Student: The target is the universal stress protein from Peptococcaceae bacterium.

Target sequence: MFHKILVATDGSENALRAARFALELWRLQPEAKVALIHVYSVTPYTSVPPEAPFLPSLEKFIEEKSRQILDNTAKILQEAGVKVETITAEGEPGRVICDYAKKHGYDHIVIGARGSGLAELLFGSVAEKVVHLASCPVAVVK

Starting minibinder: SNLPEDILEKIKELLEEMLRLLKENAKKFSNPEEIALEAVKQMYEKYPGVDINVINRILKEARKELQQ

Modelled complex:
Amino acid sequence: MFHKILVATDGSENALRAARFALELWRLQPEAKVALIHVYSVTPYTSVPPEAPFLPSLEKFIEEKSRQILDNTAKILQEAGVKVETITAEGEPGRVICDYAKKHGYDHIVIGARGSGLAELLFGSVAEKVVHLASCPVAVVK
Amino acid sequence: SNLPEDILEKIKELLEEMLRLLKENAKKFSNPEEIALEAVKQMYEKYPGVDINVINRILKEARKELQQ
């Protein structure tokens, strides 16, 4: 039984397939709550020296693009009649996704098996980290 | 294609282009924020299939390289 579904998206084709899978879950249980989350990062990862100055205009631009990714992905669900919540958050994607799901009582996470290959090489597998950290079932969509 | 080789080559391409843009923008702007922001906008426009998080990481790597 799935009552609150959190879908992680990076705007990639795999993330769009994950959103379509969540739509199918919702069709089986139309009372389910569906949310989309996109995590963006403006702060350097802790292992990188903070040589660059703080760039508030860049942070705002990145946040605006995060919102745009969410809105575009949400259209798939909204056009099918789902009342979808959208969440933009800053931080390390795997940890933020799992912490958000736990804090707000999500009972399922849906995520693409791979993001872009570029993202996986640079940041590692978000899906793998979510599977390891989650306190609820995770659907990894190919 | 070979996924790891194609991905590494794409990262190299993105890094080289970011470096070029940062150097060109430094001729137009003196403010580091303007130099970086304009380069990120240019990259995002040129590579619309690339996640903004990837572009931001490439910016950081390029800035580190310029400090050398």

Tutor: Every structure and binding outcome here comes from computation, not experiment.

Student: The binder's A36, in helix 2, has no steady target contact. Does A36K enhance predicted binding?

Tutor: No, predicted binding is diminished, and the candidate has no reliable pose. A long, charged lysine may fit poorly where a small alanine sits.

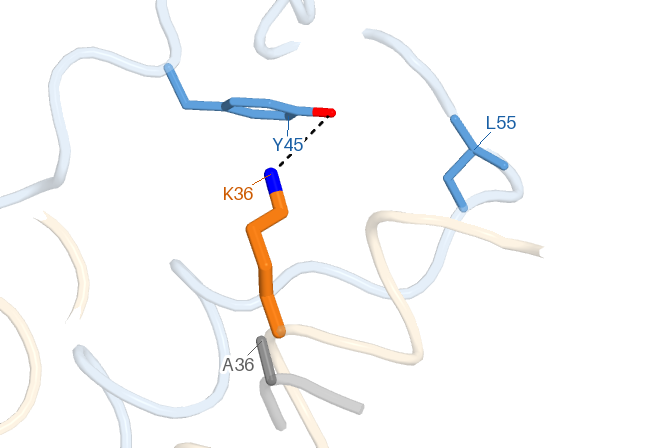
A36K near target Y45 and L55, with the old side chain gray, the new one orange and target residues blue. Dashes in these pictures mark polar contacts in a single prediction; the description keeps to bonds found in a majority of the models.

Student: In helix 2, E33 touches target L55 and P56. In helix 3, N56 touches target I62 and hydrogen-bonds to the S41 backbone. How does E33L+N56D affect computed affinity?

Tutor: Predicted affinity drops sharply, and no convincing complex forms. Aspartate lacks asparagine's hydrogen-bond donor, which could cost the backbone bond, though either edit may be responsible.

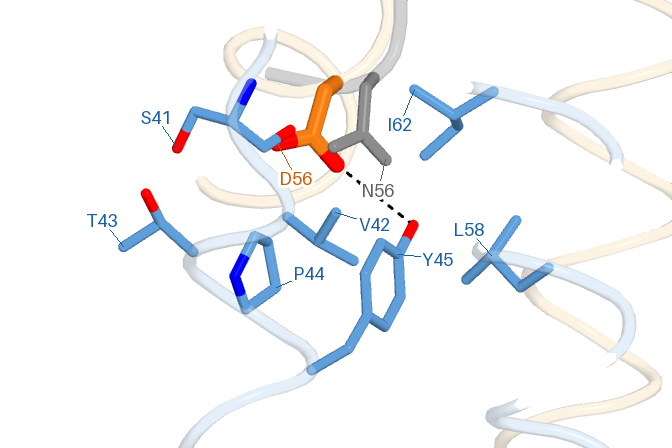
N56D beside target S41, P44 and I62.

Student: Y44, in helix 2, rests against target K65. Should I expect Y44K to boost binding?

Tutor: No, expect a steep decline. The binder's placement becomes uncertain, plausibly because an aromatic surface for the target's lysine gives way to a repelling positive charge.

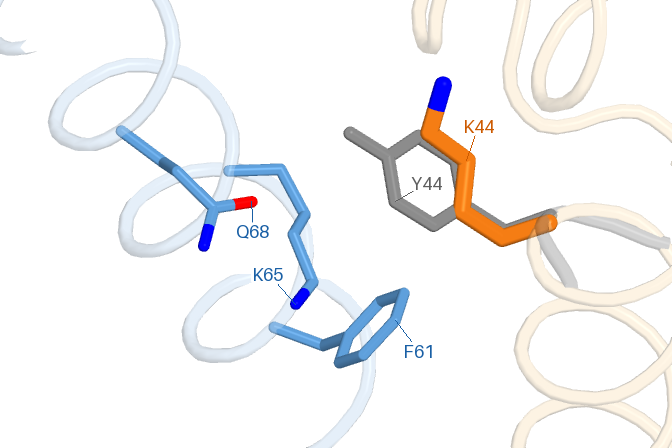
Y44K laid onto the earlier design's pose, with target F61, K65 and Q68.

Student: L14 in helix 1 grazes target L118. R57 in helix 3 meets target L122 and F123, hydrogen-bonding to the L122 backbone. Is L14I+R57D predicted to bind less well than the best design so far?

Tutor: Yes, weaker binding is predicted, with no dependable pose. Aspartate probably cannot replace arginine's reach or donated hydrogen bond, but L14I may contribute.

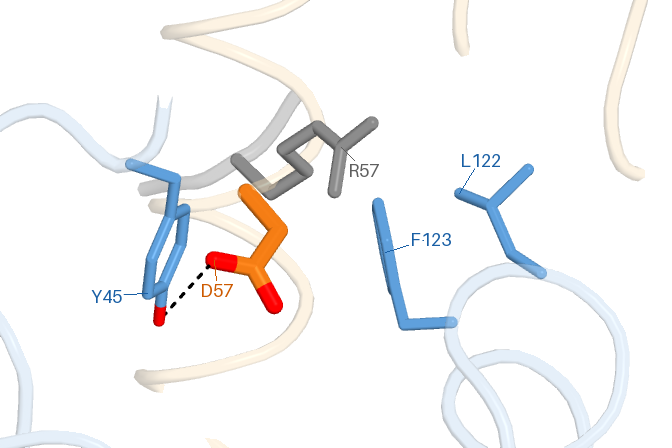
R57D with target Y45, L122 and F123.

Student: L8 in helix 1 touches target L121, and V54 in helix 3 sits against target L118, A119 and L122. Any benefit from L8T+V54K?

Tutor: None. It's a large predicted liability that leaves the pose unresolved. Both edits put polar groups against a hydrophobic patch, and burying lysine's charge could be especially costly.

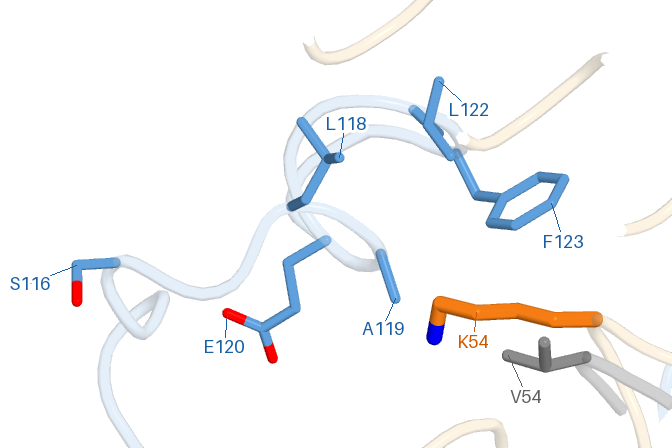
V54K among target L118, A119 and L122.

Student: I7 in helix 1 contacts target G117, L118 and L121, while K60 in helix 3 contacts target P44. What is the consequence of I7D+K60H?

Tutor: Enhanced predicted binding, so both edits carry forward. D7 and H60 keep the same partners, so the contacts don't explain the gain or show which edit supplies it.

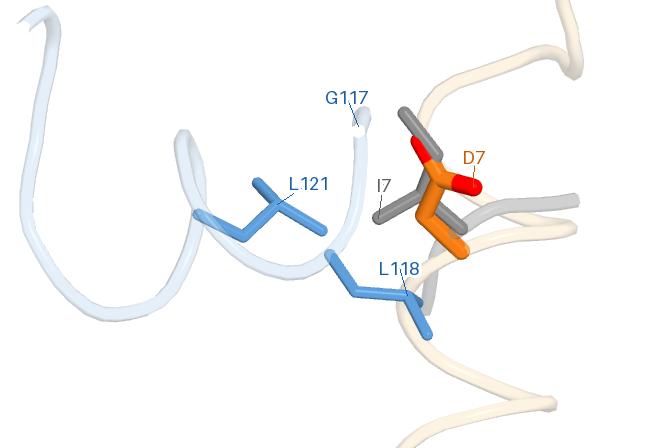
I7D beside target G117, L118 and L121.

Student: N53, in helix 3, hydrogen-bonds to the target backbone at V39 and S41 and touches Y40 and F123. Is N53M expected to enhance binding?

Tutor: No, modelled binding is essentially unaltered, so N53 stays. Methionine loses the hydrogen bonds but lies against target Y40 and S41, where nonpolar packing may compensate.

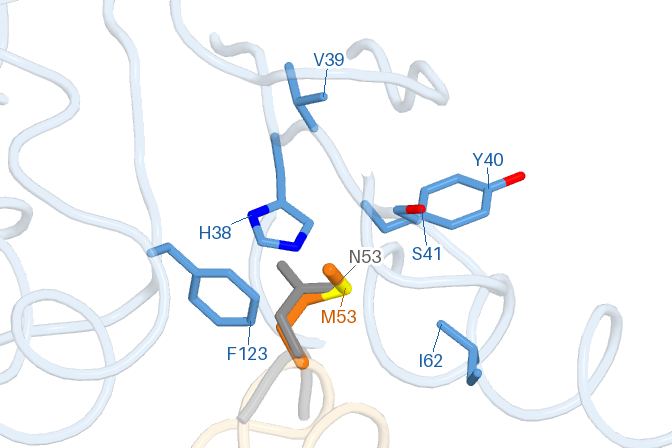
N53M with target V39, Y40, S41 and F123.

Student: The binder's D7 now meets target G117, L118 and L121. What does D7Y do to computed affinity?

Tutor: Nothing discernible in the prediction, and D7 remains. Tyrosine keeps target G117 and L118 but loses L121. Apparently this position doesn't require a negative charge.

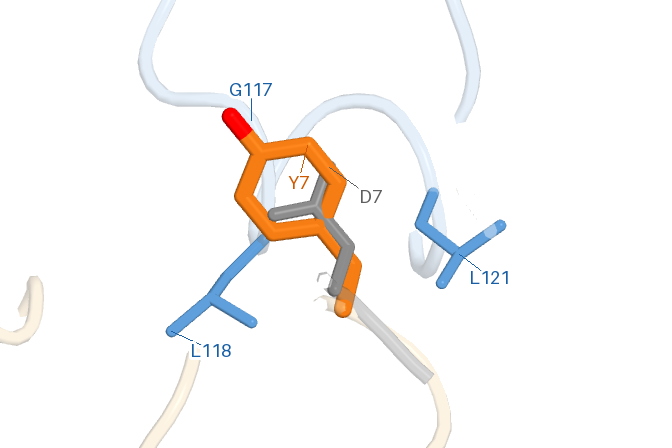
D7Y near target G117, L118 and L121.

Student: In helix 1, L8 touches target L121, and I11 touches target L118, L121 and L122. Is L8I+I11V expected to boost binding?

Tutor: No, expect no change, and neither is kept. I8 retains its partner, while V11 loses target L118 and binder D7 loses target L121. The patch seems to tolerate modest reshaping that stays hydrophobic.

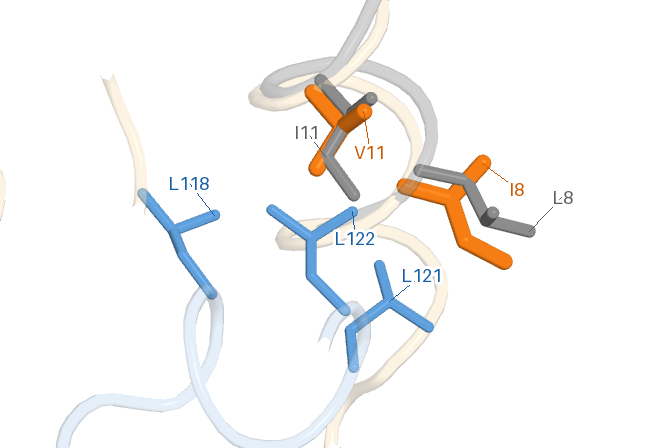
L8I+I11V with target L118, L121 and L122.

Student: R63, in helix 3, only brushes target P53 and L55. Is R63Q expected to bind less well?

Tutor: No, comparable binding is predicted, and R63 stays. Glutamine makes no lasting contact, suggesting those light touches contribute little.

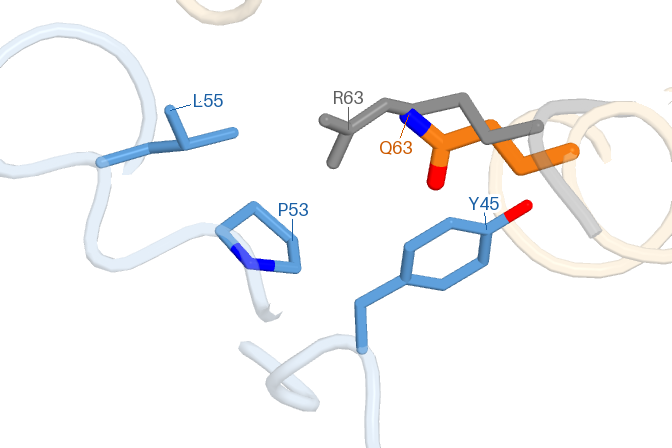
R63Q near target Y45, P53 and L55.

Student: I52 in helix 3 lies against target F61, I62 and K65, and binder D7 against target G117, L118 and L121. Any benefit from D7I+I52L?

Tutor: None, it's a predicted liability. Both positions keep their partners, so the contacts give no explanation. Restoring I7 may undo part of the earlier gain, or leucine's different branching may fit less snugly.

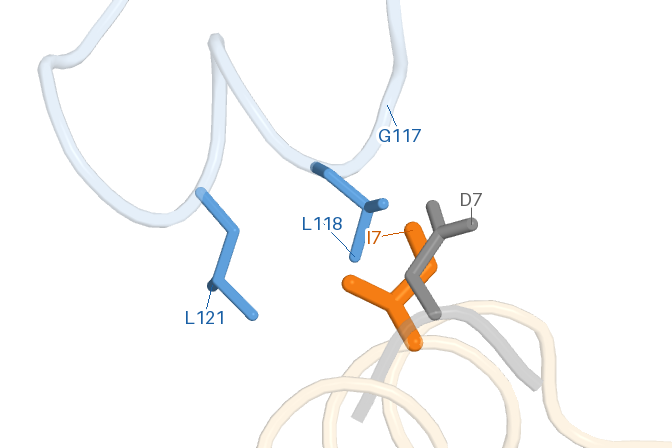
D7I beside target G117, L118 and L121.

Student: P32, in helix 2, has no steady target contact. How would you summarise P32A?

Tutor: Enhanced binding is predicted, making this candidate the best design so far. Alanine has no steady contact either, so the effect is probably indirect. It favors helices and might let the neighboring interface residues settle better.

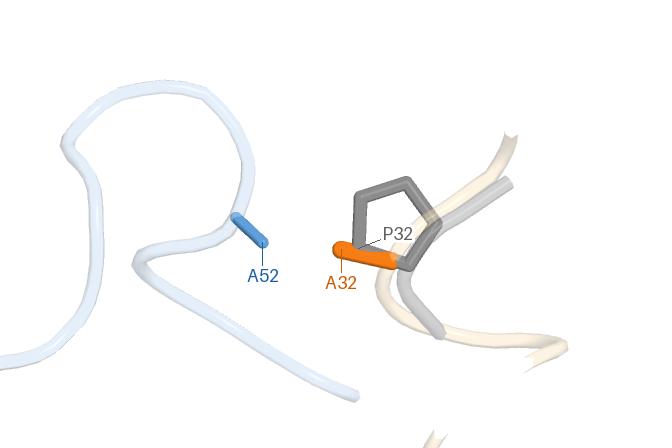
P32A with target A52.

Student: I11 in helix 1 meets target L118, L121 and L122, while K64 in helix 3 grazes target S47. Does I11T+K64E enhance modelled binding?

Tutor: No, predicted binding is diminished. T11 only skims those leucines, E64 has no stable contact, and binder D7 loses target L118. Since similarly sized valine is tolerated at position 11, threonine's polarity is a plausible cause, although the charge reversal could also matter.

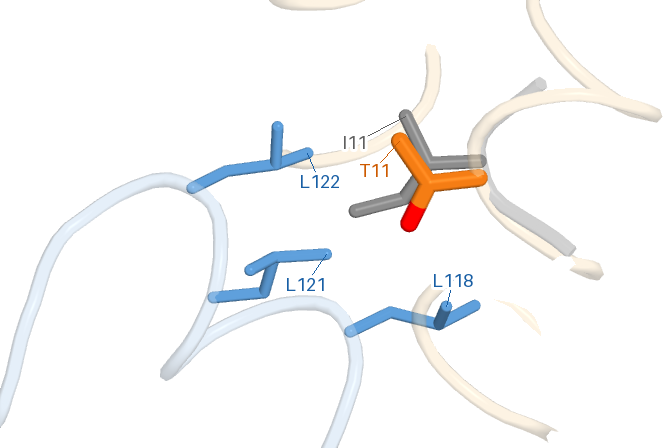
I11T facing target L118, L121 and L122.

Student: In helix 1, P4 lightly touches target L121, and L14 does the same with target L118. How does P4V+L14F affect predicted affinity?

Tutor: Computed affinity decreases. V4 remains marginal, while F14 settles against target L118 and binder V50 loses that contact. The ring may displace a useful neighbor, though its effect isn't separated from that of P4V.

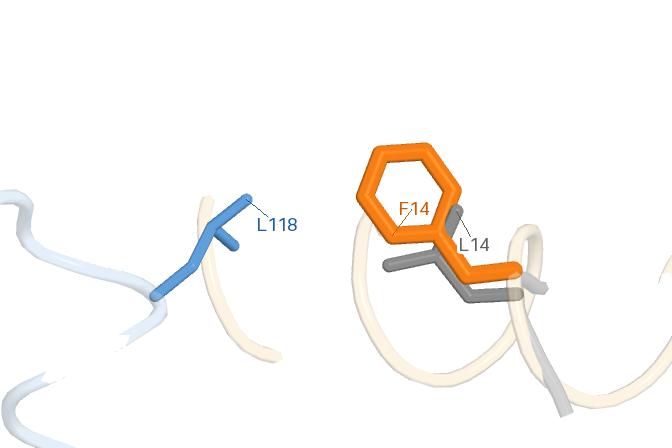
L14F beside target L118.

Student: L19 in helix 1 has no steady target contact. E33 in helix 2 now touches target L55, P56 and S57, hydrogen-bonding to that serine's backbone and side chain. Should I expect a boost from L19K+E33D?

Tutor: Yes, a large boost is predicted, and both edits carry forward. D33 keeps those interactions and adds a hydrogen bond to the target's L58 backbone, although binder L37 loses contact with L58. The shorter carboxylate may better cap the start of this target helix, where backbone NH groups need acceptors. K19 makes no steady contact but could help indirectly, so the credit belongs to the pair.

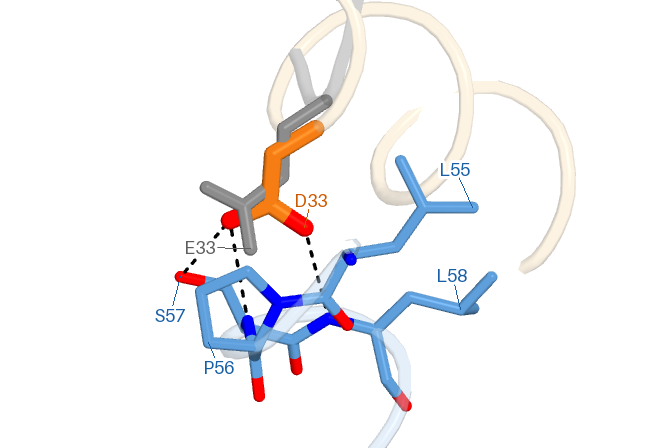
E33D with target L55, P56, S57 and L58.

Student: V50, in a binder loop, touches target L118, and R63 in helix 3 now rests on target P53. Is V50F+R63F predicted to bind less well?

Tutor: Yes, weaker binding is expected. F50 keeps target L118, while F63 leaves P53 and merely brushes target Y45. Binder D51 gains a hydrogen bond to target H38, but a poor fit of either bulky ring may outweigh it.

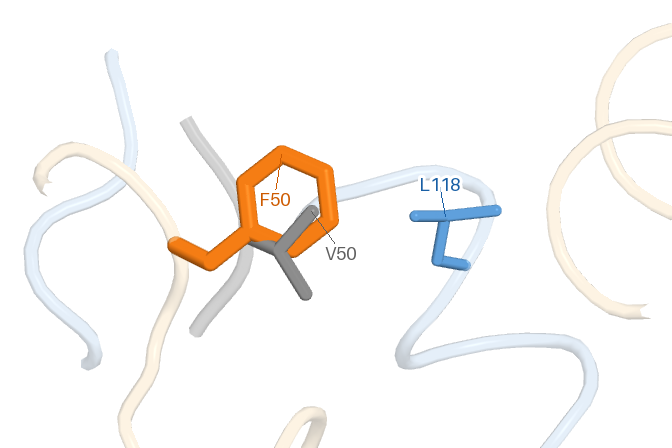
V50F next to target L118.

Student: In helix 3, L59 grazes target L58, and Q67 has no regular partner. Any benefit from L59Y+Q67L?

Tutor: No predicted benefit and no harm, so neither is kept. Y59 packs against target L55 and L58, binder H60 gains target V42, and L67 remains unengaged. The added contacts don't translate into a gain.

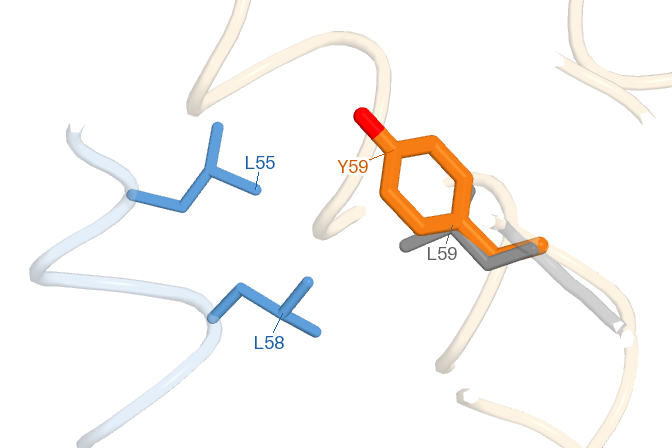
L59Y near target L55 and L58.

Student: V40 in helix 2 contacts target L58 and F61. R57 in helix 3 lies against target L122 and F123 and hydrogen-bonds to the L122 backbone. What is the consequence of V40A+R57P?

Tutor: Greatly reduced predicted binding. A40 loses target L58, and P57 keeps its packing partners but loses the hydrogen bond. Binder D7, V50 and N53 lose target G117, L118 and F123 respectively, while binder A36 and L59 gain target L55 and L58. Proline may distort helix 3 while alanine leaves a gap, shifting the interface.

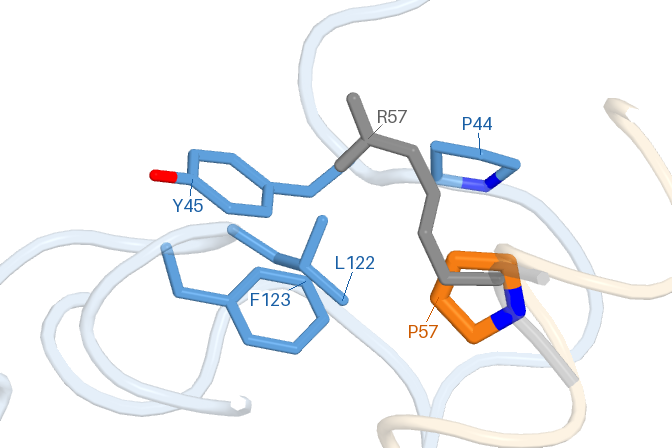
R57P with target P44, Y45, L122 and F123.

Student: Which design is best overall?

Tutor: The one carrying I7D+L19K+P32A+E33D+K60H, which has a confidently modelled interface and is predicted to bind far better than the start.

Final sequence: SNLPEDDLEKIKELLEEMKRLLKENAKKFSNADEIALEAVKQMYEKYPGVDINVINRILHEARKELQQ

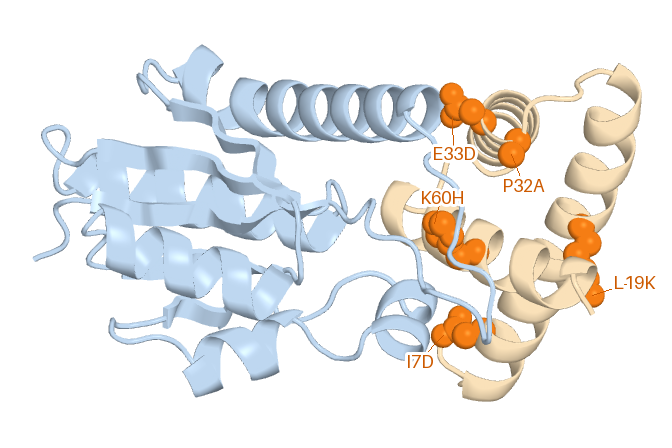
The final complex, with the target pale blue, the binder pale orange and side chains that differ from the start as orange spheres.

Student: What does this target want from a binder?

Tutor: The predictions favor aliphatic side chains on two hydrophobic patches. Binder L8, I11, V50 and V54 cover the target's L118, L121 and L122, while binder L37, V40 and I52 gather around target F61, with the binder's aromatic Y44 against target K65.

They also favor polar groups that reach the target's backbone: a short acceptor at binder position 33 for S57 and L58, asparagine at 56 for S41, and arginine at 57 for L122. Those preferences come from paired edits, so they remain inferences. Alanine over proline at 32 is the only isolated gain, and positions 7, 53 and 63 tolerate some variety.

They argue against lysine at 36 or 44 and, less directly, against polar groups at 8, 11 or 54, bulky rings at 14 or 50, a smaller side chain at 40, and proline within helix 3.